Mutations in a helical minibinder directed at SdhE

The binder covers a surface near the N-terminus of SdhE, an FAD assembly factor from Gammaproteobacteria. This surface comprises an arginine-rich helix with an exposed tryptophan, the loop that follows, and the start of the next helix. All binding outcomes and structures described here come from computational prediction, with no experimental measurement.

Target sequence: MISDVEFRRLIWHSRRGMLELDVLLGPFTQLHFKTLDDTDQAHYLRLIEGEDADIWGWLQGTLAPADADIGRIVAMINEKVGAGLVR

The starting binder has 68 residues and meets the target with two helices: SNEEIAILQRLLIETLRTGDRILDELEAIRDGGGDPEAVDALRYAVFDIFDAIYDRIADAIRELRRAQ

Predicted complex (target, then binder):
């Protein structure tokens, strides 16, 4: 289980300086990260270490995810937070 | 204006860089034998202060975008 201080660090890391990403990554981290199993938590941590342009391209569907595990996390983010961005 | 938004965008990035730098130094102090409770208290203060700065700048950008 992630410690509270490390969870706060992750919330801070989900702020990217790109407001379009912030409105997806921030709420997903705050509301959904702790509900993920250990494996998916590790995949999200890999996703968040990626470059903003890549993460954005994955979330918008304009770039193929780095692997199937990242793709699964991207789908969860869009399902739980980004439903209004892509129709 | 677009110039104001660009300035605020740069300030947002600098806020992130500065916050990250301070947090990295706090982690190094903890790893080097610093008191874990004292270090973590400082980390929470950094999160609180820098979240407030970041959110205020982000809100300003959002307001300027709506005004255009």
């Amino acid at each position: 289980m992630i410690s509270d201080v490390e969870f706060r660090r992750l919330i801070w890391h989900s702020r990217r300086g790109m407001l379009e990403l912030d409105v997806l990554l921030g709420p997903f981290t705050q509301l959904h990260f702790k509900t993920l199993d250990d494996t998916d938590q590790a995949h999200y941590l890999r996703l968040i270490e990626g470059e903003d342009a890549d993460i954005w391209g994955w979330l918008q569907g304009t770039l193929a995810p780095a692997d199937a595990d990242i793709g699964r996390i991207v789908a969860m983010i869009n399902e739980k937070v980004g439903a209004g961005l892509v129709r | 204006s677009n110039e104001e938004i660009a300035i605020l965008q740069r300030l947002l990035i600098e806020t992130l860089r500065t916050g990250d730098r301070i947090l990295d130094e706090l982690e190094a102090i903890r790893d080097g034998g610093g008191d874990p409770e004292a270090v973590d208290a400082l980390r929470y203060a950094v999160f609180d202060i820098f979240d407030a700065i970041y959110d205020r700048i982000a809100d300003a950008i959002r307001e300027l975008r709506r005004a255009q």

Each round mutates the binder and compares the result with the reference, the best design up to that point.

Round 1 combines p.Gln9Leu and p.Gly19Pro in binder helix 1, where Gln9 grazes target Gly17 and Gly19 grazes target Trp12. Predicted binding is much weaker. Leu9 remains marginal and Pro19 rests against Trp12, while binder Asp20 and Leu23 lose their contacts with that tryptophan. Proline lacks a backbone NH and may distort the helix, although the two mutations cannot be judged separately.

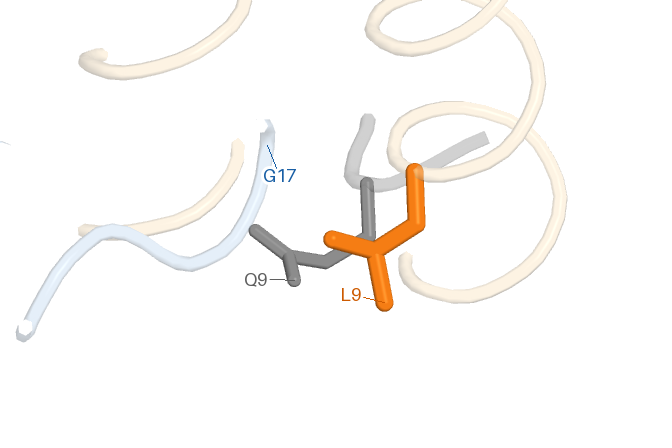
The p.Gln9Leu site near target Gly17, with the old side chain in gray, the new one in orange and the target in blue. Dashes in these pictures mark polar contacts in a single prediction; the text counts only contacts that most of the models share.

Round 2 tests p.Leu16Glu in helix 1, replacing a leucine that lies against target Trp12, Arg15 and Arg16. The variant has far weaker predicted binding. Glu16 only brushes Trp12, His13 and Arg15, and binder Asp20 shifts its hydrogen bond from Trp12 to target His13. Despite the nearby arginines, no salt bridge forms, so the carboxylate probably loses water without compensation.

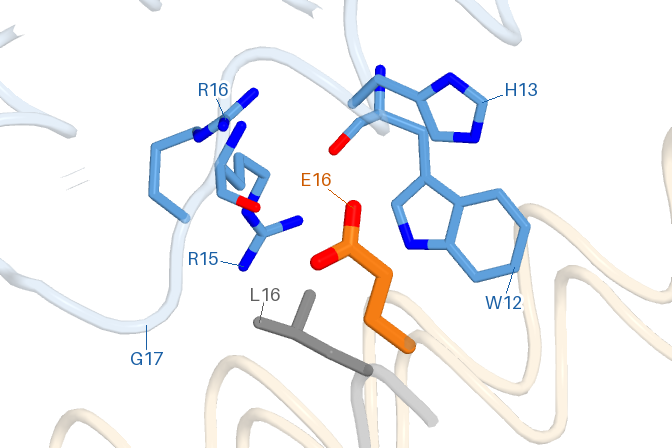
The p.Leu16Glu site with target Trp12, His13, Arg15 and Arg16.

In round 3, p.Leu16Val shortens the same leucine beside target Trp12, Arg15 and Arg16. Predicted binding is essentially unchanged, and the reference stays. Val16 touches these residues and Gly17 only lightly, which suggests that nonpolar character matters more here than tight packing.

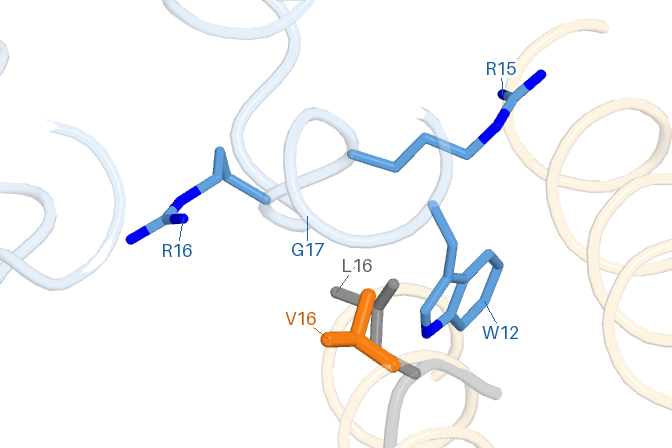
The p.Leu16Val site with target Trp12, Arg15, Arg16 and Gly17.

Round 4 introduces p.Phe47Arg and p.Asp51Trp in binder helix 2. Phe47 lies across target Arg8, Arg9 and Trp12, and Asp51 forms salt bridges with Arg8 and Arg15. Predicted binding becomes much weaker, and the variant cannot be placed reliably on the target. Repulsion between Arg47 and the target arginines is plausible, as is crowding by Trp51, but neither is tested alone.

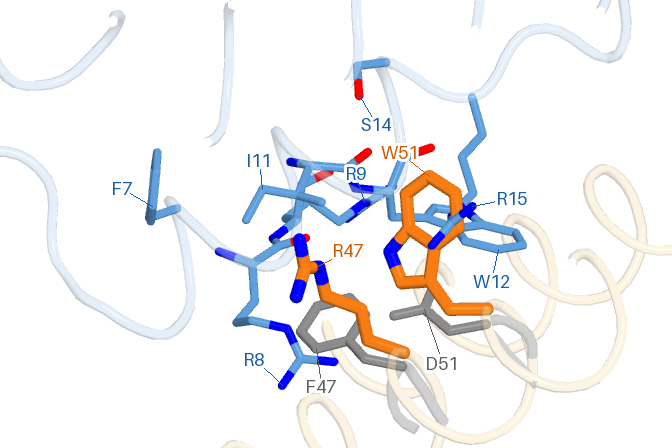
The p.Phe47Arg and p.Asp51Trp variant laid onto the reference pose, near target Arg8, Arg9, Trp12 and Arg15.

Round 5 applies p.Asp51Met alone, replacing the aspartate paired with target Arg8 and Arg15. Predicted binding is stronger, and this design becomes the reference. Met51 settles against target Ile11, Trp12 and Arg15. Burying this nonpolar patch under a flexible side chain apparently outweighs the lost salt bridges, including one between binder Asp24 and target Arg9. Exposed charge pairs often contribute little because water competes for both partners.

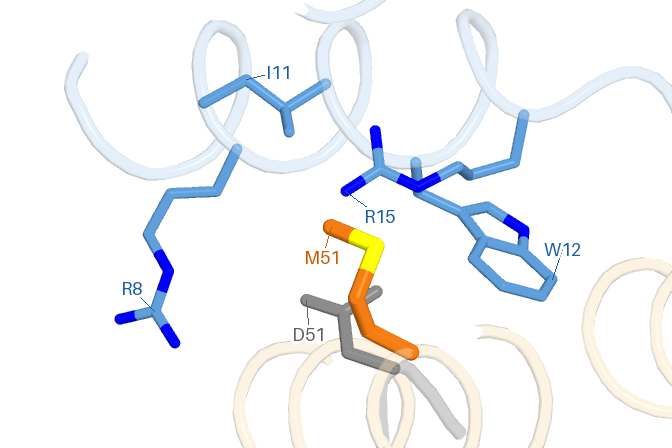
The p.Asp51Met site with target Arg8, Ile11, Trp12 and Arg15.

Round 6, built on the Met51 reference, pairs p.Leu12Glu with p.Thr15Ser in helix 1. Leu12 covers target Gly17, and Thr15 just reaches target Trp12. The result is much weaker predicted binding, with no dependable model of the complex. Glycine leaves the loop backbone open to close approach, and a charged group may be a poor cover for it, though the serine could also contribute.

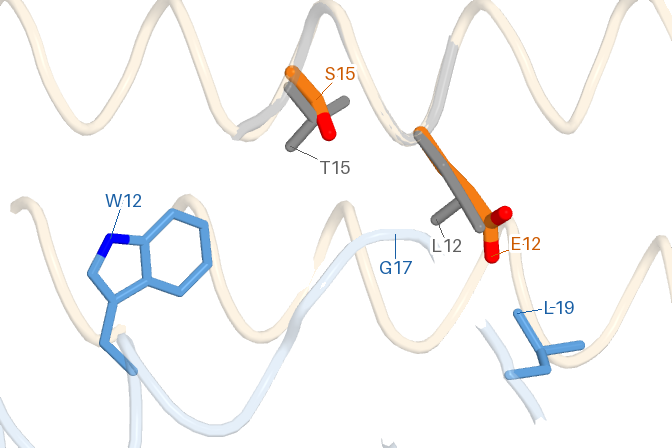
The p.Leu12Glu and p.Thr15Ser variant laid onto the reference pose, near target Trp12, Gly17 and Leu19.

Round 7 changes two helix 2 tyrosines through p.Tyr44Ala and p.Tyr54Phe. Tyr44 contacts target Val5 and Arg8 and hydrogen-bonds to Asp4 and the Val5 backbone. Tyr54 lies along target Arg15, Gly17 and Asp22, with hydrogen bonds to Asp22 and the Gly17 backbone. Predicted binding is far weaker, and the position of the binder is uncertain. Losing the ring at 44, the hydroxyl at 54, or both could be responsible.

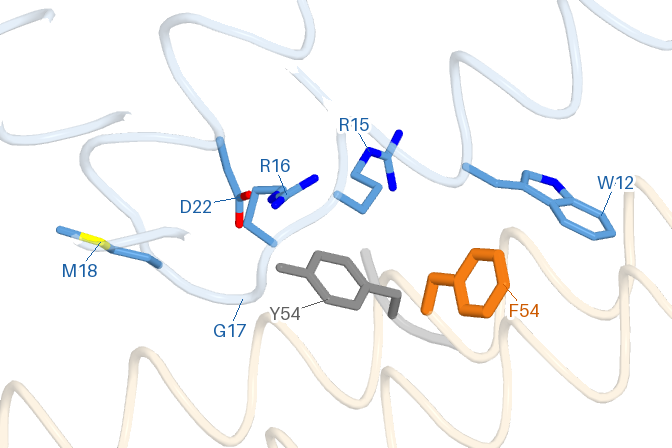
The p.Tyr54Phe site with target Arg15, Gly17 and Asp22.

In round 8, p.Glu25Arg reverses the charge of a helix 1 residue that has no lasting contact with the target. Predicted binding stays about the same, and the mutation is not kept. Arg25 also remains clear of the target, which probably explains the tolerance. A hydrogen bond from binder Gln9 to the target Gly17 backbone disappears without evident cost.

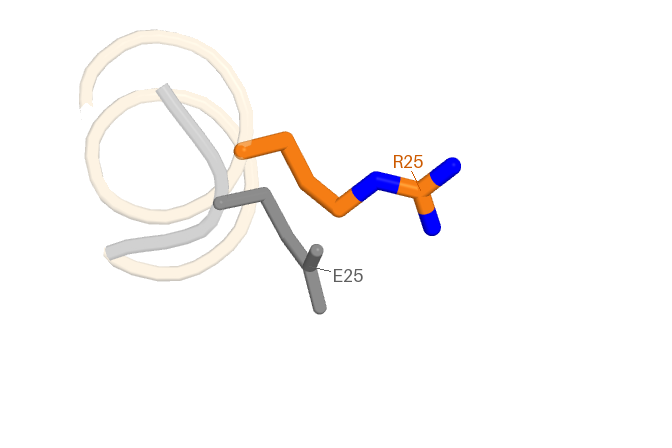
The p.Glu25Arg site, with no target residue close enough to be drawn.

Round 9 tests p.Tyr44Trp, replacing the tyrosine that engages target Asp4, Val5 and Arg8. There is no appreciable change in predicted binding, so Tyr44 stays. Trp44 rests on the same residues without the hydrogen bonds, and binder Met51 gains contact with Arg8. A broad aromatic face therefore seems sufficient here.

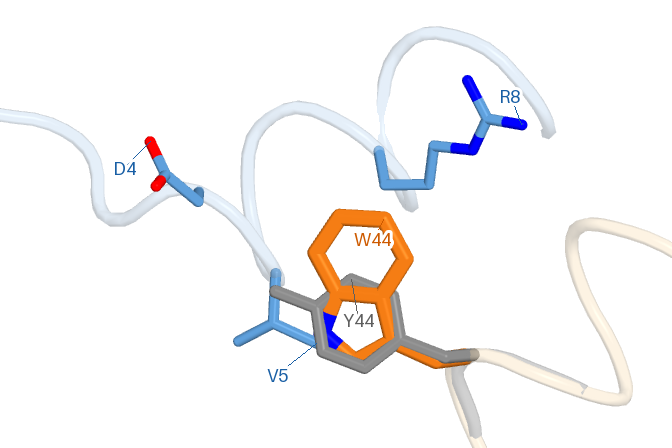
The p.Tyr44Trp site with target Asp4, Val5 and Arg8.

Round 10 combines p.Leu12Gln, at the leucine over target Gly17, with p.Phe50Asn, at a helix 2 phenylalanine against target Trp12. This pair gives much weaker predicted binding. Gln12 scarcely reaches Gly17, although Asn50 still contacts Trp12. Binder Ile13 and Leu16 lose their contacts with target Gly17 and Arg16, respectively. Polar amides probably shield these surfaces less well than the original side chains, but the share of each is unknown.

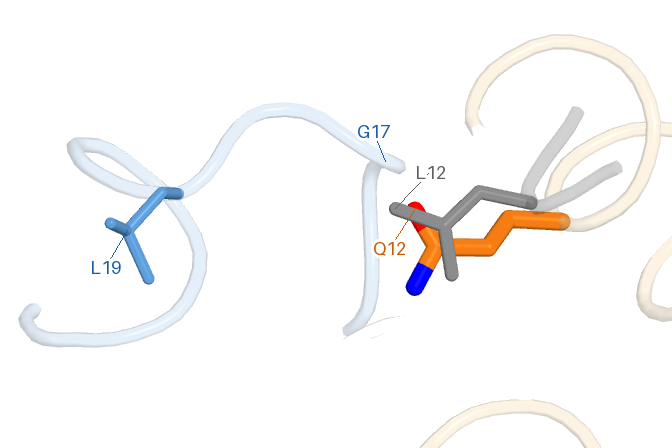
The p.Leu12Gln site with target Gly17 and Leu19.

Round 11 makes p.Arg43Ile in helix 2. Arg43 forms a salt bridge with target Glu6 but also sits near the positive charge of target Arg9. Predicted binding is weaker. Ile43 only skims target Val5, and binder Tyr44 loses its hydrogen bond to the Val5 backbone. The Glu6 pairing appears to be worth more than relief from the neighboring like charge.

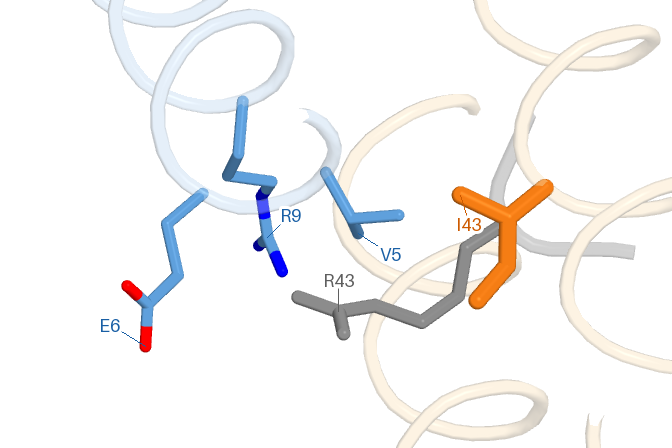
The p.Arg43Ile site with target Val5, Glu6 and Arg9.

In round 12, p.Phe47Asp replaces the ring that spans target Arg8, Arg9 and Trp12. Much weaker binding is predicted. Asp47 contacts Arg8 and forms a salt bridge with it but no longer covers Arg9 or Trp12, and binder Arg43 loses its pairing with target Glu6. The new charge pair seems a poor substitute for covering the tryptophan and the aliphatic stems of the arginines.

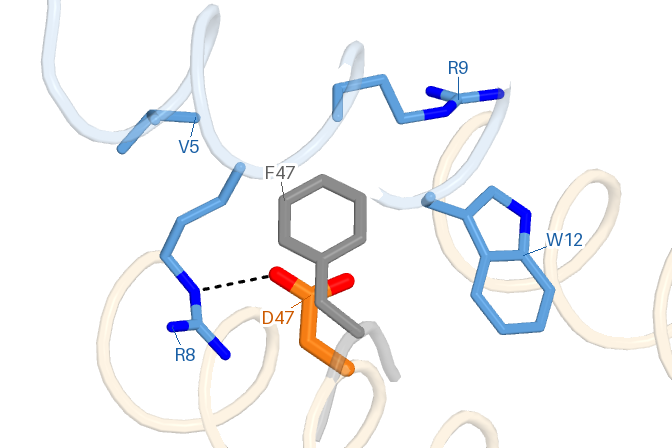
The p.Phe47Asp site with target Arg8, Arg9 and Trp12.

Round 13 tests p.Leu16Ala, trimming the leucine against target Trp12, Arg15 and Arg16 to a methyl group. Predicted binding comes out weaker, though the loss is smaller than with glutamate. Ala16 retains only a faint contact with Trp12. Together with the tolerated valine, this suggests that the position needs a nonpolar side chain of at least moderate size.

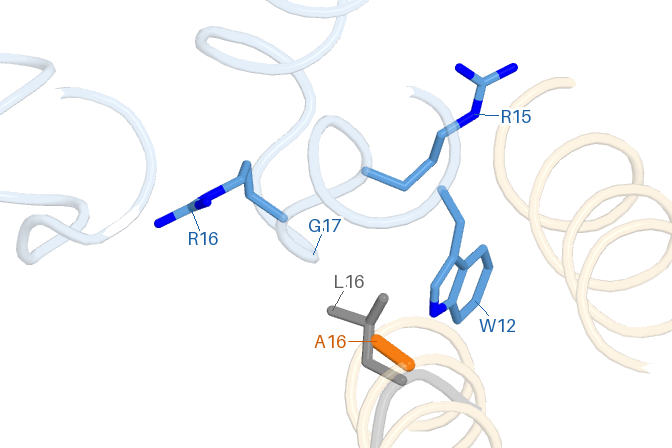
The p.Leu16Ala site with target Trp12, Arg15 and Arg16.

Round 14 introduces p.Ala58Gln in helix 2, where the alanine sits against target Leu19. The mutation leaves predicted binding weaker. Gln58 gains a hydrogen bond to target Asp22 but gives up the Leu19 contact. Binder Ile61 also comes off Leu19, and Gln9 and Ile13 lose their contacts with target Gly17. The longer polar side chain may hold this end of the binder away from the target.

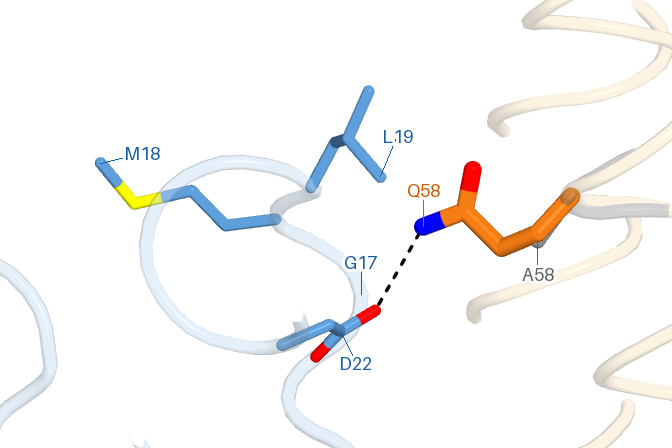
The p.Ala58Gln site with target Gly17, Leu19 and Asp22.

Round 15 pairs p.Tyr44Gln with p.Arg62Ala in helix 2. Tyr44 engages target Asp4, Val5 and Arg8, whereas Arg62 lightly touches target Leu19. Predicted binding is weaker than for the reference. Gln44 contacts Val5 and hydrogen-bonds to Arg8 but loses Asp4, and Ala62 remains marginal. Loss of the aromatic ring would fit the other variants at 44, although an effect of Ala62 is not excluded.

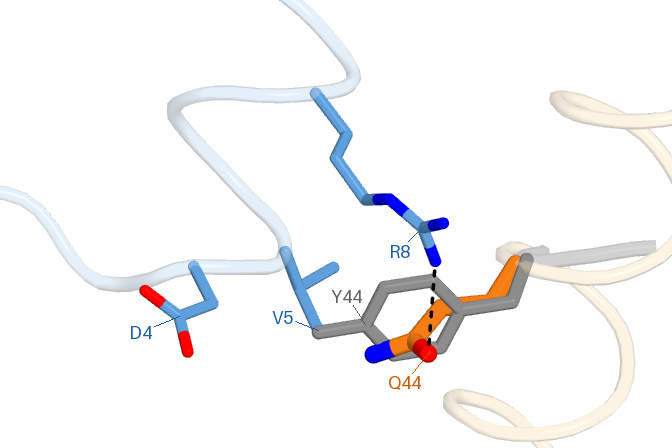
The p.Tyr44Gln site with target Asp4, Val5 and Arg8.

Round 16 combines p.Asp20Asn in helix 1 with p.Phe47Leu in helix 2. Asp20 hydrogen-bonds to target Trp12, and Phe47 lies across Arg8, Arg9 and Trp12. The pair yields stronger predicted binding and becomes the reference. Both new residues preserve those contacts. Binder Leu23 regains contact with target Arg9 and Trp12, and binder Asp24 recovers its salt bridge with Arg9. The smaller leucine or the neutral asparagine may let helix 1 sit closer, but neither can be credited alone.

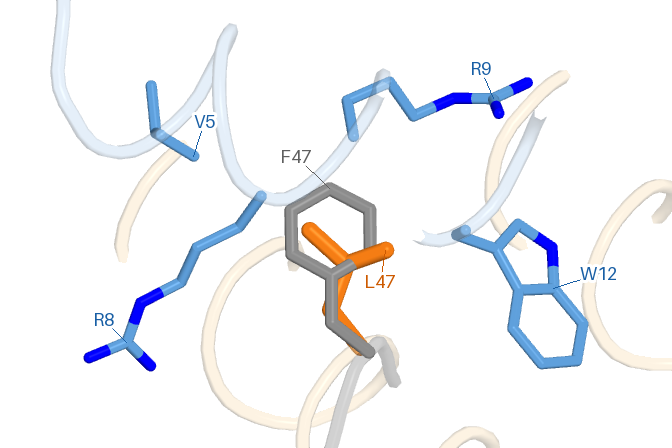
The p.Phe47Leu site with target Arg8, Arg9 and Trp12.

This design is the best overall. It carries p.Asp20Asn, p.Phe47Leu and p.Asp51Met, its interface is modelled with confidence, and its predicted binding is much stronger than that of the starting design.

Final sequence: SNEEIAILQRLLIETLRTGNRILDELEAIRDGGGDPEAVDALRYAVLDIFMAIYDRIADAIRELRRAQ

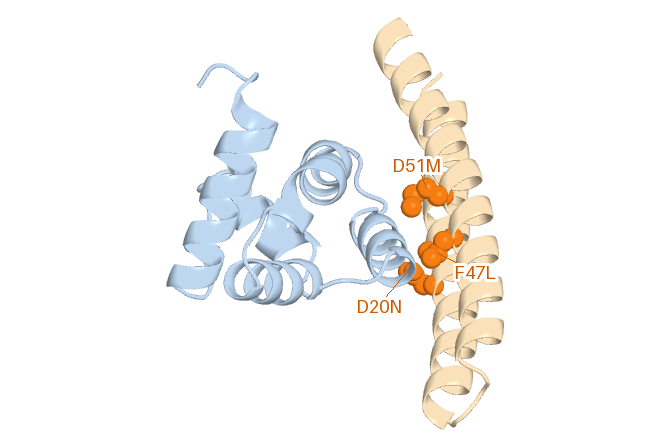
The final complex, with the target in pale blue, the binder in pale orange and the mutated side chains as orange spheres.

The predictions favor a binder that surrounds target Trp12 and the adjacent arginine stems with nonpolar side chains. That means leucine or valine at binder position 16, leucine or phenylalanine at 47, and methionine at 51. Leu23 and Phe50 complete this cover in the final model, and Asn20 supplies a hydrogen bond. Around the target loop, the favored arrangement keeps Leu12 over Gly17, Tyr54 bonded to Gly17 and Asp22, and a small alanine at 58 against Leu19. The evidence for binder positions 12, 20, 50 and 54 comes only from paired mutations.

At the other end, the predictions favor an aromatic residue at binder position 44 over target Val5 and Arg8, and arginine at 43 opposite Glu6. Binder Asp24, Glu27, Asp48 and Asp55 pair with target arginines around the nonpolar center. Within that center, at 16, 47 and 51, acidic side chains are disfavored even though the surface is rich in arginine. Proline within helix 1 is also suspect, as is any new polar contact that comes at the expense of nonpolar packing.